Student: The target is pyrophosphorylase from Actinomycetes.

Target sequence: MARVLTSSEAKQAIQQMQSIINGGLTDQISQLDTQGQTLSDANVWDGPLAQQFRGDVWPQTKSALDKAKQELEDLRNQLDQISTNIFTAGGGE

Starting binder: NPNERSFSRFRRFFRFFLSSMIVDLTRLKRIVERLRDETGDDSLDDIAAKVDSILDLVEAAARNQ

Backbone model:
């Protein structure tokens, strides 16, 4: 069932999405990237499991996370544009 | 193997962290779907597709655990 949103409700929804992206998802990717890089350093951790991690498990995971990070940055920009449009159209100016 | 306990702890952390991201992305998807249903804005179709693409990428990363 569709519900009519006010301009204020639409702005709040956009801001909630921006908060999830900026305050949650981006930070989570950065923390995972740091941990994976640390464990890929043979001076920190070495052995057969470490070789499997840095040679296979982490490169595949990092590739997916790097692409997800790039797409999140694109999404952030699109949400900024939509927020500007709603702000202008909804009389926030 | 001197740090197997650390690797096991990292894998558990990694799995839960990716699961947390999936929850957040699902919340994003629901918000976008609500806005799309209410406004009919074509740019929200692009947003919904982007969220789905990101969710797919994170789910793929979770499967590599």
């Amino acid at each position: 069932m569709a519900r009519v949103l006010t301009s204020s409700e639409a702005k709040q929804a956009i801001q909630q999405m921006q908060s999830i992206i900026n305050g949650g998802l981006t930070d989570q990717i950065s923390q995972l990237d740091t941990q994976g890089q640390t464990l890929s350093d043979a001076n920190v951790w070495d052995g057969p499991l470490a070789q499997q991690f840095r040679g296979d498990v982490w490169p595949q995971t990092k590739s997916a996370l790097d692409k997800a990070k790039q797409e999140l940055e694109d999404l952030r920009n699109q949400l900024d544009q939509i927020s500007t449009n709603i702000f202008t159209a909804g009389g926030g100016e | 193997n001197p740090n197997e306990r650390s690797f096991s702890r990292f894998r558990r952390f990694f799995r839960f962290f990716l699961s947390s991201m999936i929850v957040d992305l699902t919340r994003l998807k629901r918000i976008v779907e609500r806005l799309r249903d209410e406004t009919g804005d074509d740019s929200l179709d692009d947003i919904a597709a982007k969220v789905d693409s990101i969710l797919d990428l994170v789910e793929a990363a979770a499967r590599n655990q």

Both the structures and the effects on binding are computed predictions, untested by experiment.

Does the F10R variant lose affinity for the target?

Tutor: No, it gains a great deal of predicted affinity and becomes the reference, the design we build on. In the binder's first helix, Phe10 lies against target Gln35, Leu39 and Phe53. Arg10 keeps only Leu39, while binder Arg11 picks up Phe53 and binder Phe7 adds target Leu39 and Val44. The neighbors may fit better, though the contacts hardly explain so large a gain.

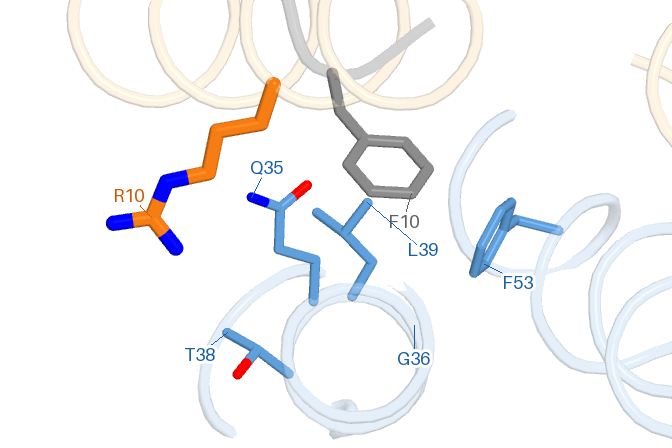
F10R near target Gln35, Leu39 and Phe53, with the old side chain gray, the new orange and target residues blue. The close-ups each come from a single predicted structure, whose polar contacts are dashed; only those that persist from model to model count as bonds in the text.

Student: Does P2I push affinity up or down?

Tutor: Neither, the prediction suggests. Neither proline nor isoleucine holds onto the target from this end of the first helix, so the reference stays.

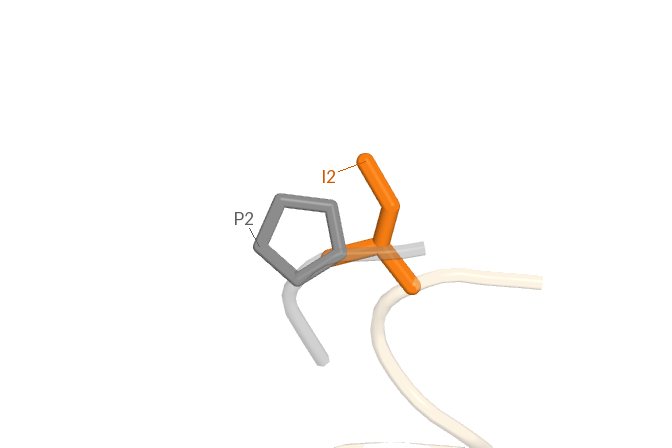
P2I, with no target residue close enough to draw.

Student: Tell me what R34V does to affinity.

Tutor: It leaves predicted affinity about unchanged and is set aside. First-helix Arg34 only grazes target Ala13 and Gln16, so valine's lack of steady contact probably costs little.

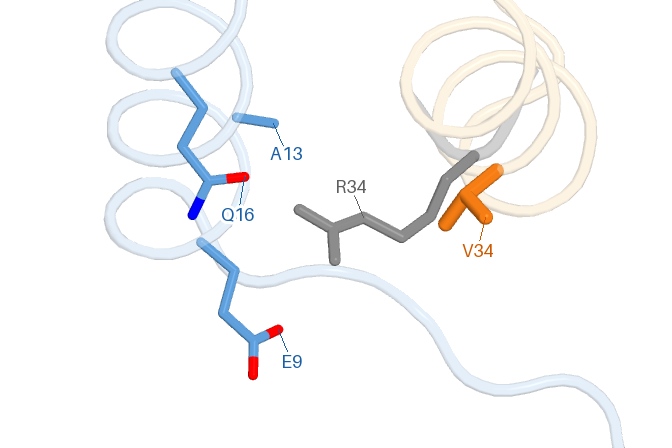
R34V near target Glu9, Ala13 and Gln16.

Student: Does R27E+E38G+I47V lose affinity?

Tutor: Yes, predicted affinity falls sharply, and the variant is dropped. In the reference, binder Arg27 meets target Ile20, binder Glu38 meets target Leu5, and second-helix Ile47 meets target Leu75, Gln78 and Ile82. The variant cannot be placed reliably, so its contacts are unknown and no single substitution can be blamed.

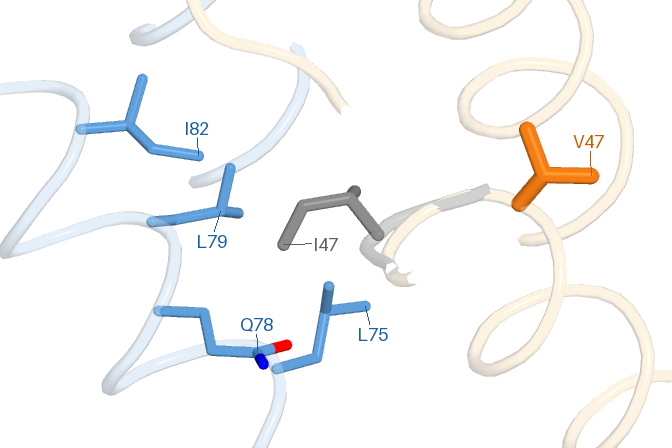
I47V, laid onto the earlier design's pose, near target Leu75, Gln78, Leu79 and Ile82.

Student: Which way does S53N move affinity?

Tutor: Neither way in the model, so Ser53 stays. Both polar side chains hydrogen-bond from the second helix to target Glu71.

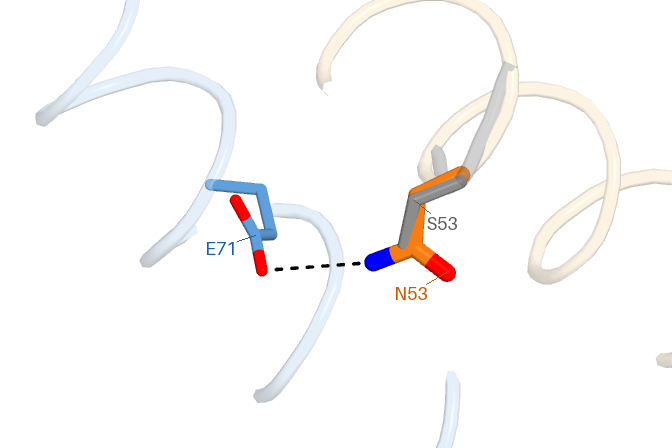
S53N beside target Glu71.

Student: What does S20A+A61M+N64L do to affinity?

Tutor: It raises predicted affinity, giving a new reference. Late in the second helix, Ala61 and Asn64 scarcely reach the target, whereas Met61 rests on target Thr61, Ala64 and Leu65, and Leu64 on target Gln60. Binder Ala20 gives up serine's hydrogen bond to target Gln28. Added nonpolar packing plausibly outweighs that loss, but this round cannot separate the substitutions.

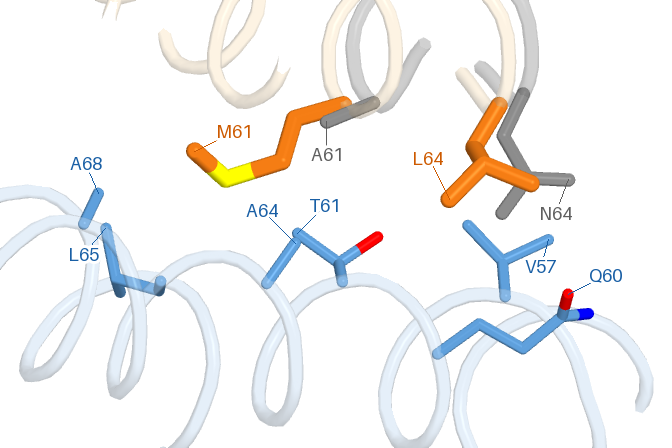
A61M and N64L near target Gln60, Thr61, Ala64 and Leu65.

Student: Does N3D+D24G+L35S lose affinity?

Tutor: No, predicted affinity is preserved, and the reference stands. The new first-helix residues loosen contact with target Trp45, Ile20 and Leu25, and Ala10 and Ile14, respectively. The contacts don't explain why that is tolerated.

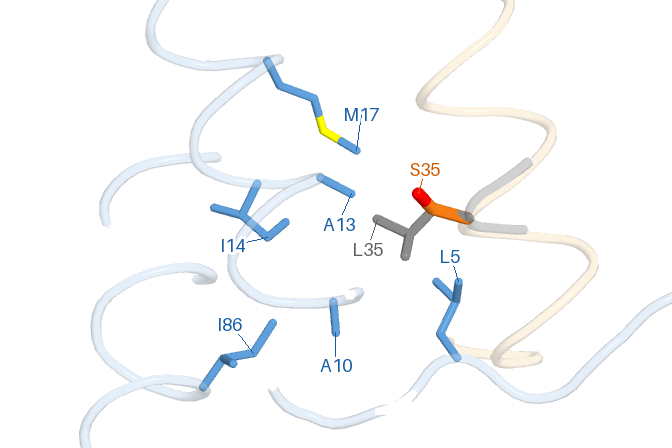
L35S near target Leu5, Ala10, Ala13 and Ile14.

Student: Does P2I push this reference's affinity up or down?

Tutor: Neither, by prediction. Binder position 2 still makes no lasting contact, and proline stays.

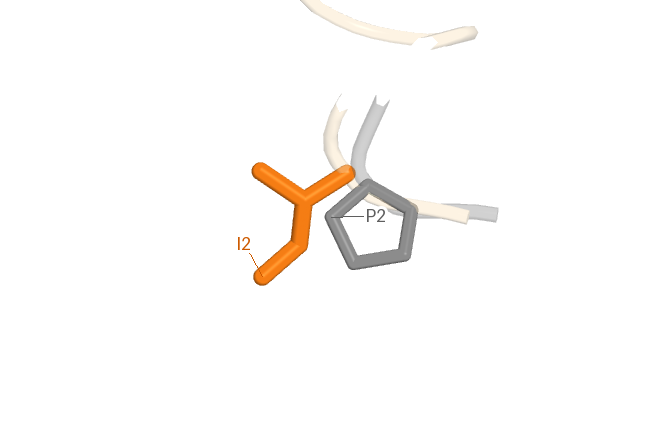
P2I, with no target residue within drawing range.

Student: Tell me what S8I+L25I+S53N does.

Tutor: Modeled affinity is about level, so none is kept. Binder Ile8 meets target Leu49 more fully than serine does, binder Ile25 preserves leucine's contact with target Leu25, and binder Asn53 loses the hydrogen bond to target Glu71.

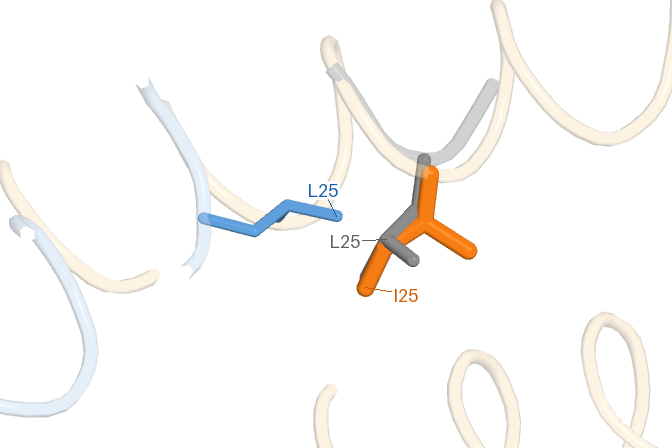
L25I beside target Leu25.

Student: Does I31V+D46A+M61F lose affinity?

Tutor: Yes, the predicted loss is large, so the reference holds. Binder Val31 retains target Ala13 and Met17 and adds Gln16, while binder Ala46 loses only a glancing touch on target Gln78. Binder Phe61 misses target Leu65, which methionine reaches. A rigid ring may fit poorly there, though it isn't tested alone.

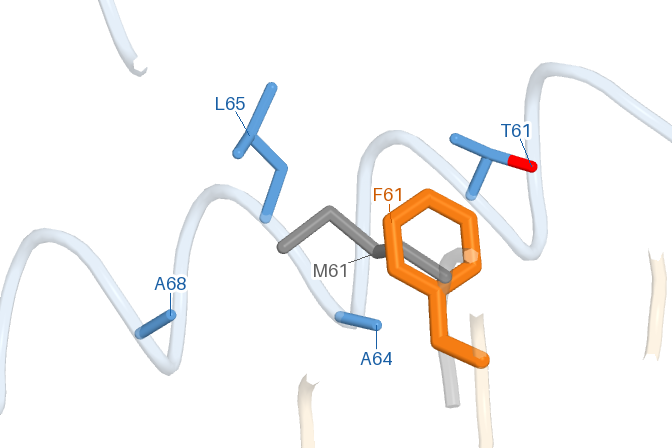
M61F near target Thr61, Ala64, Leu65 and Ala68.

Student: What is your view of F7V+R10Y+L44Y, up or down?

Tutor: Neither, in the prediction, and none carries forward. Binder Val7 keeps only target Trp45 from phenylalanine's broad patch, while binder Tyr10 adds target Phe53 to arginine's contacts, perhaps compensating. Binder position 44 remains peripheral.

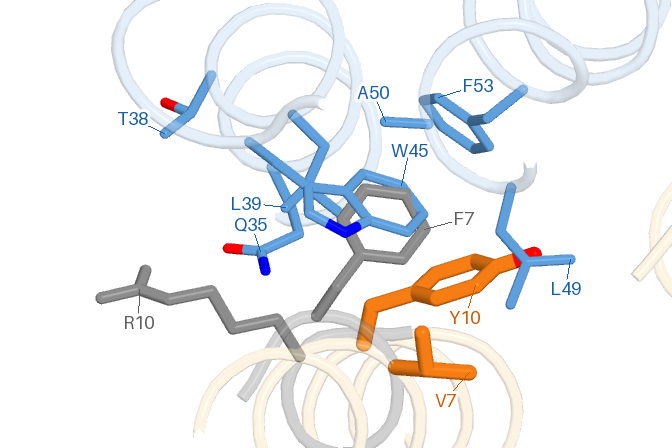
R10Y and F7V near target Leu39, Trp45, Leu49 and Phe53.

Student: What does M61V do to affinity?

Tutor: It lowers predicted affinity, so Met61 stays. Valine keeps target Thr61 but loses Ala64 and Leu65. Together with the phenylalanine round, this suggests the site needs both length and flexibility.

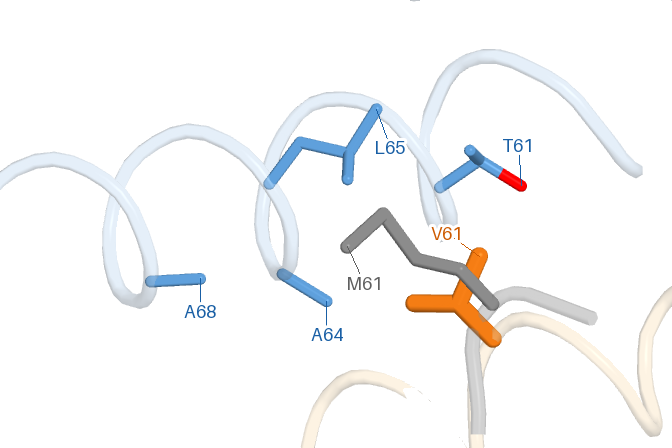
M61V near target Thr61, Ala64 and Leu65.

Student: Does the F14M variant lose affinity?

Tutor: No, it gains predicted affinity and becomes the reference. First-helix Phe14 touches target Leu32, Gln35, Trp58 and Thr61. Methionine trades Thr61 for target Gly36 and Phe53, probably because a flexible chain follows this largely nonpolar surface better than a flat ring.

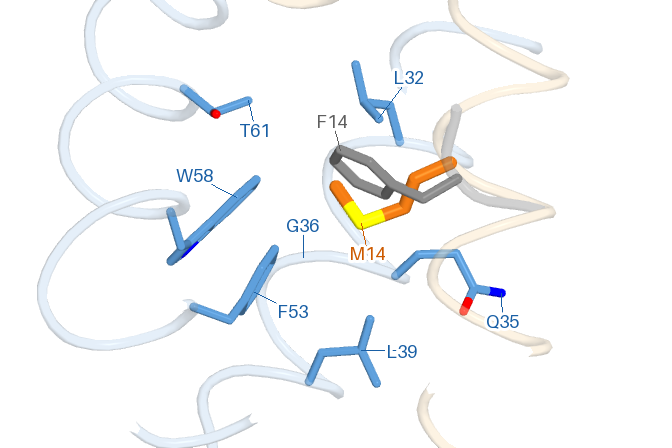
F14M among target Leu32, Gln35, Gly36, Phe53 and Trp58.

Student: Does E4D+D46E+I47V push affinity up or down?

Tutor: Neither, as modeled, so the reference remains. Binder positions 4 and 46 contribute little contact either way, and binder Val47 exchanges target Leu75, Gln78 and Ile82 for Leu79. Its tolerance here hints that R27E, E38G or the combination causes the earlier sharp drop.

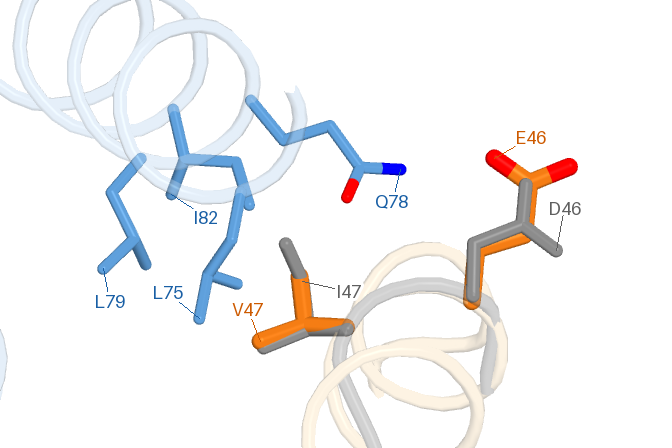
I47V and D46E near target Leu75, Gln78, Leu79 and Ile82.

Student: Tell me what F7Y+L18T+L35T does.

Tutor: It leaves expected affinity about the same and is not adopted. Binder Tyr7 keeps target Leu39, Trp45 and Ala50 but loses Leu49 and Phe53. Binder Thr18 withdraws somewhat from target Leu32, and binder Thr35 swaps target Leu5 for Met17.

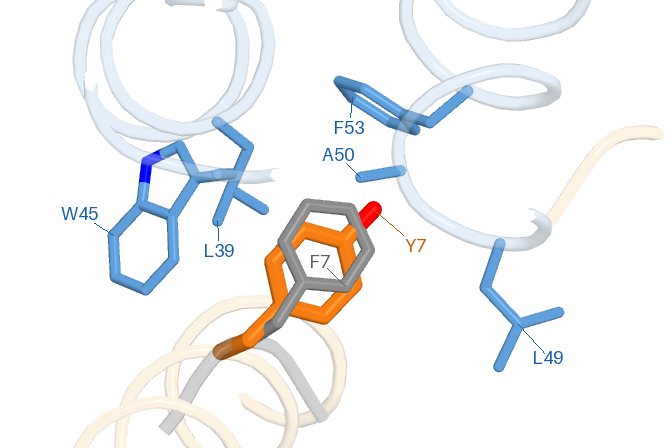
F7Y near target Leu39, Trp45, Leu49, Ala50 and Phe53.

Student: Does F17Q lose affinity?

Tutor: No, predicted affinity is preserved, and Phe17 stays. Its ring leans from the first helix onto target Gln31. Glutamine hydrogen-bonds there instead and touches target Leu32, apparently an even trade.

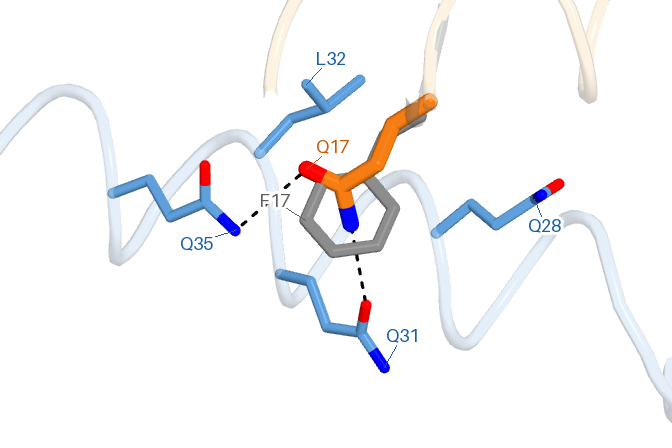
F17Q near target Gln28, Gln31, Leu32 and Gln35.

Student: Which way does E4D alone move affinity?

Tutor: Neither way, by prediction, so it is not kept. Binder Glu4 has no steady partner, and the shorter aspartate merely brushes target Asp46.

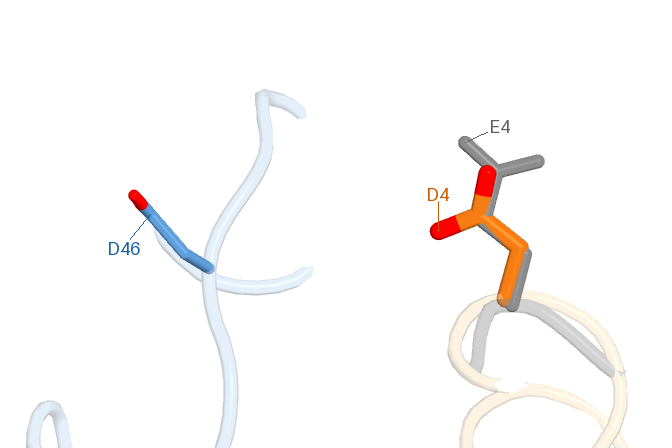
E4D beside target Asp46.

Student: Which design comes out best, and what does this target want?

Tutor: The best carries F10R+F14M+S20A+A61M+N64L and is predicted to bind far better than the start, with a confidently modeled interface.

Its sequence: NPNERSFSRRRRFMRFFLSAMIVDLTRLKRIVERLRDETGDDSLDDIAAKVDSILDLVEAMARLQ

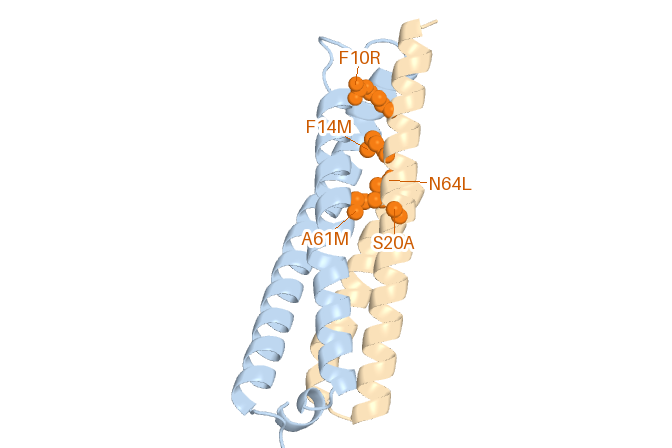
The whole final complex, target pale blue and binder pale orange, with side chains that differ from the start as orange spheres.

Tutor: The predictions favor two helices presenting a long, mostly nonpolar face. On the binder's first helix, Phe7 and Met14 cover the patch around target Leu32, Leu39, Trp45, Phe53 and Trp58, while binder Met21, Leu28 and Ile31 follow the stretch from target Ala13 to Ile29. On the second, Ile47, Ile54, Leu57 and Met61 follow target Thr61 through Ile82, and binder Lys50 forms a salt bridge with target Glu71.

The clearest preferences in the binder are arginine over phenylalanine at 10 and flexible methionine at 14 and 61. Ala20 and Leu64 are supported only alongside Met61. Binder positions 2, 4, 17, 34 and 53 tolerate the substitutions tried without gaining, and even 7, 35 and 47 accept smaller residues in combinations, so a contact alone does not prove a side chain essential. The predictions disfavor valine at 61 and, with less certainty about the individual cause, phenylalanine at 61 and R27E together with E38G.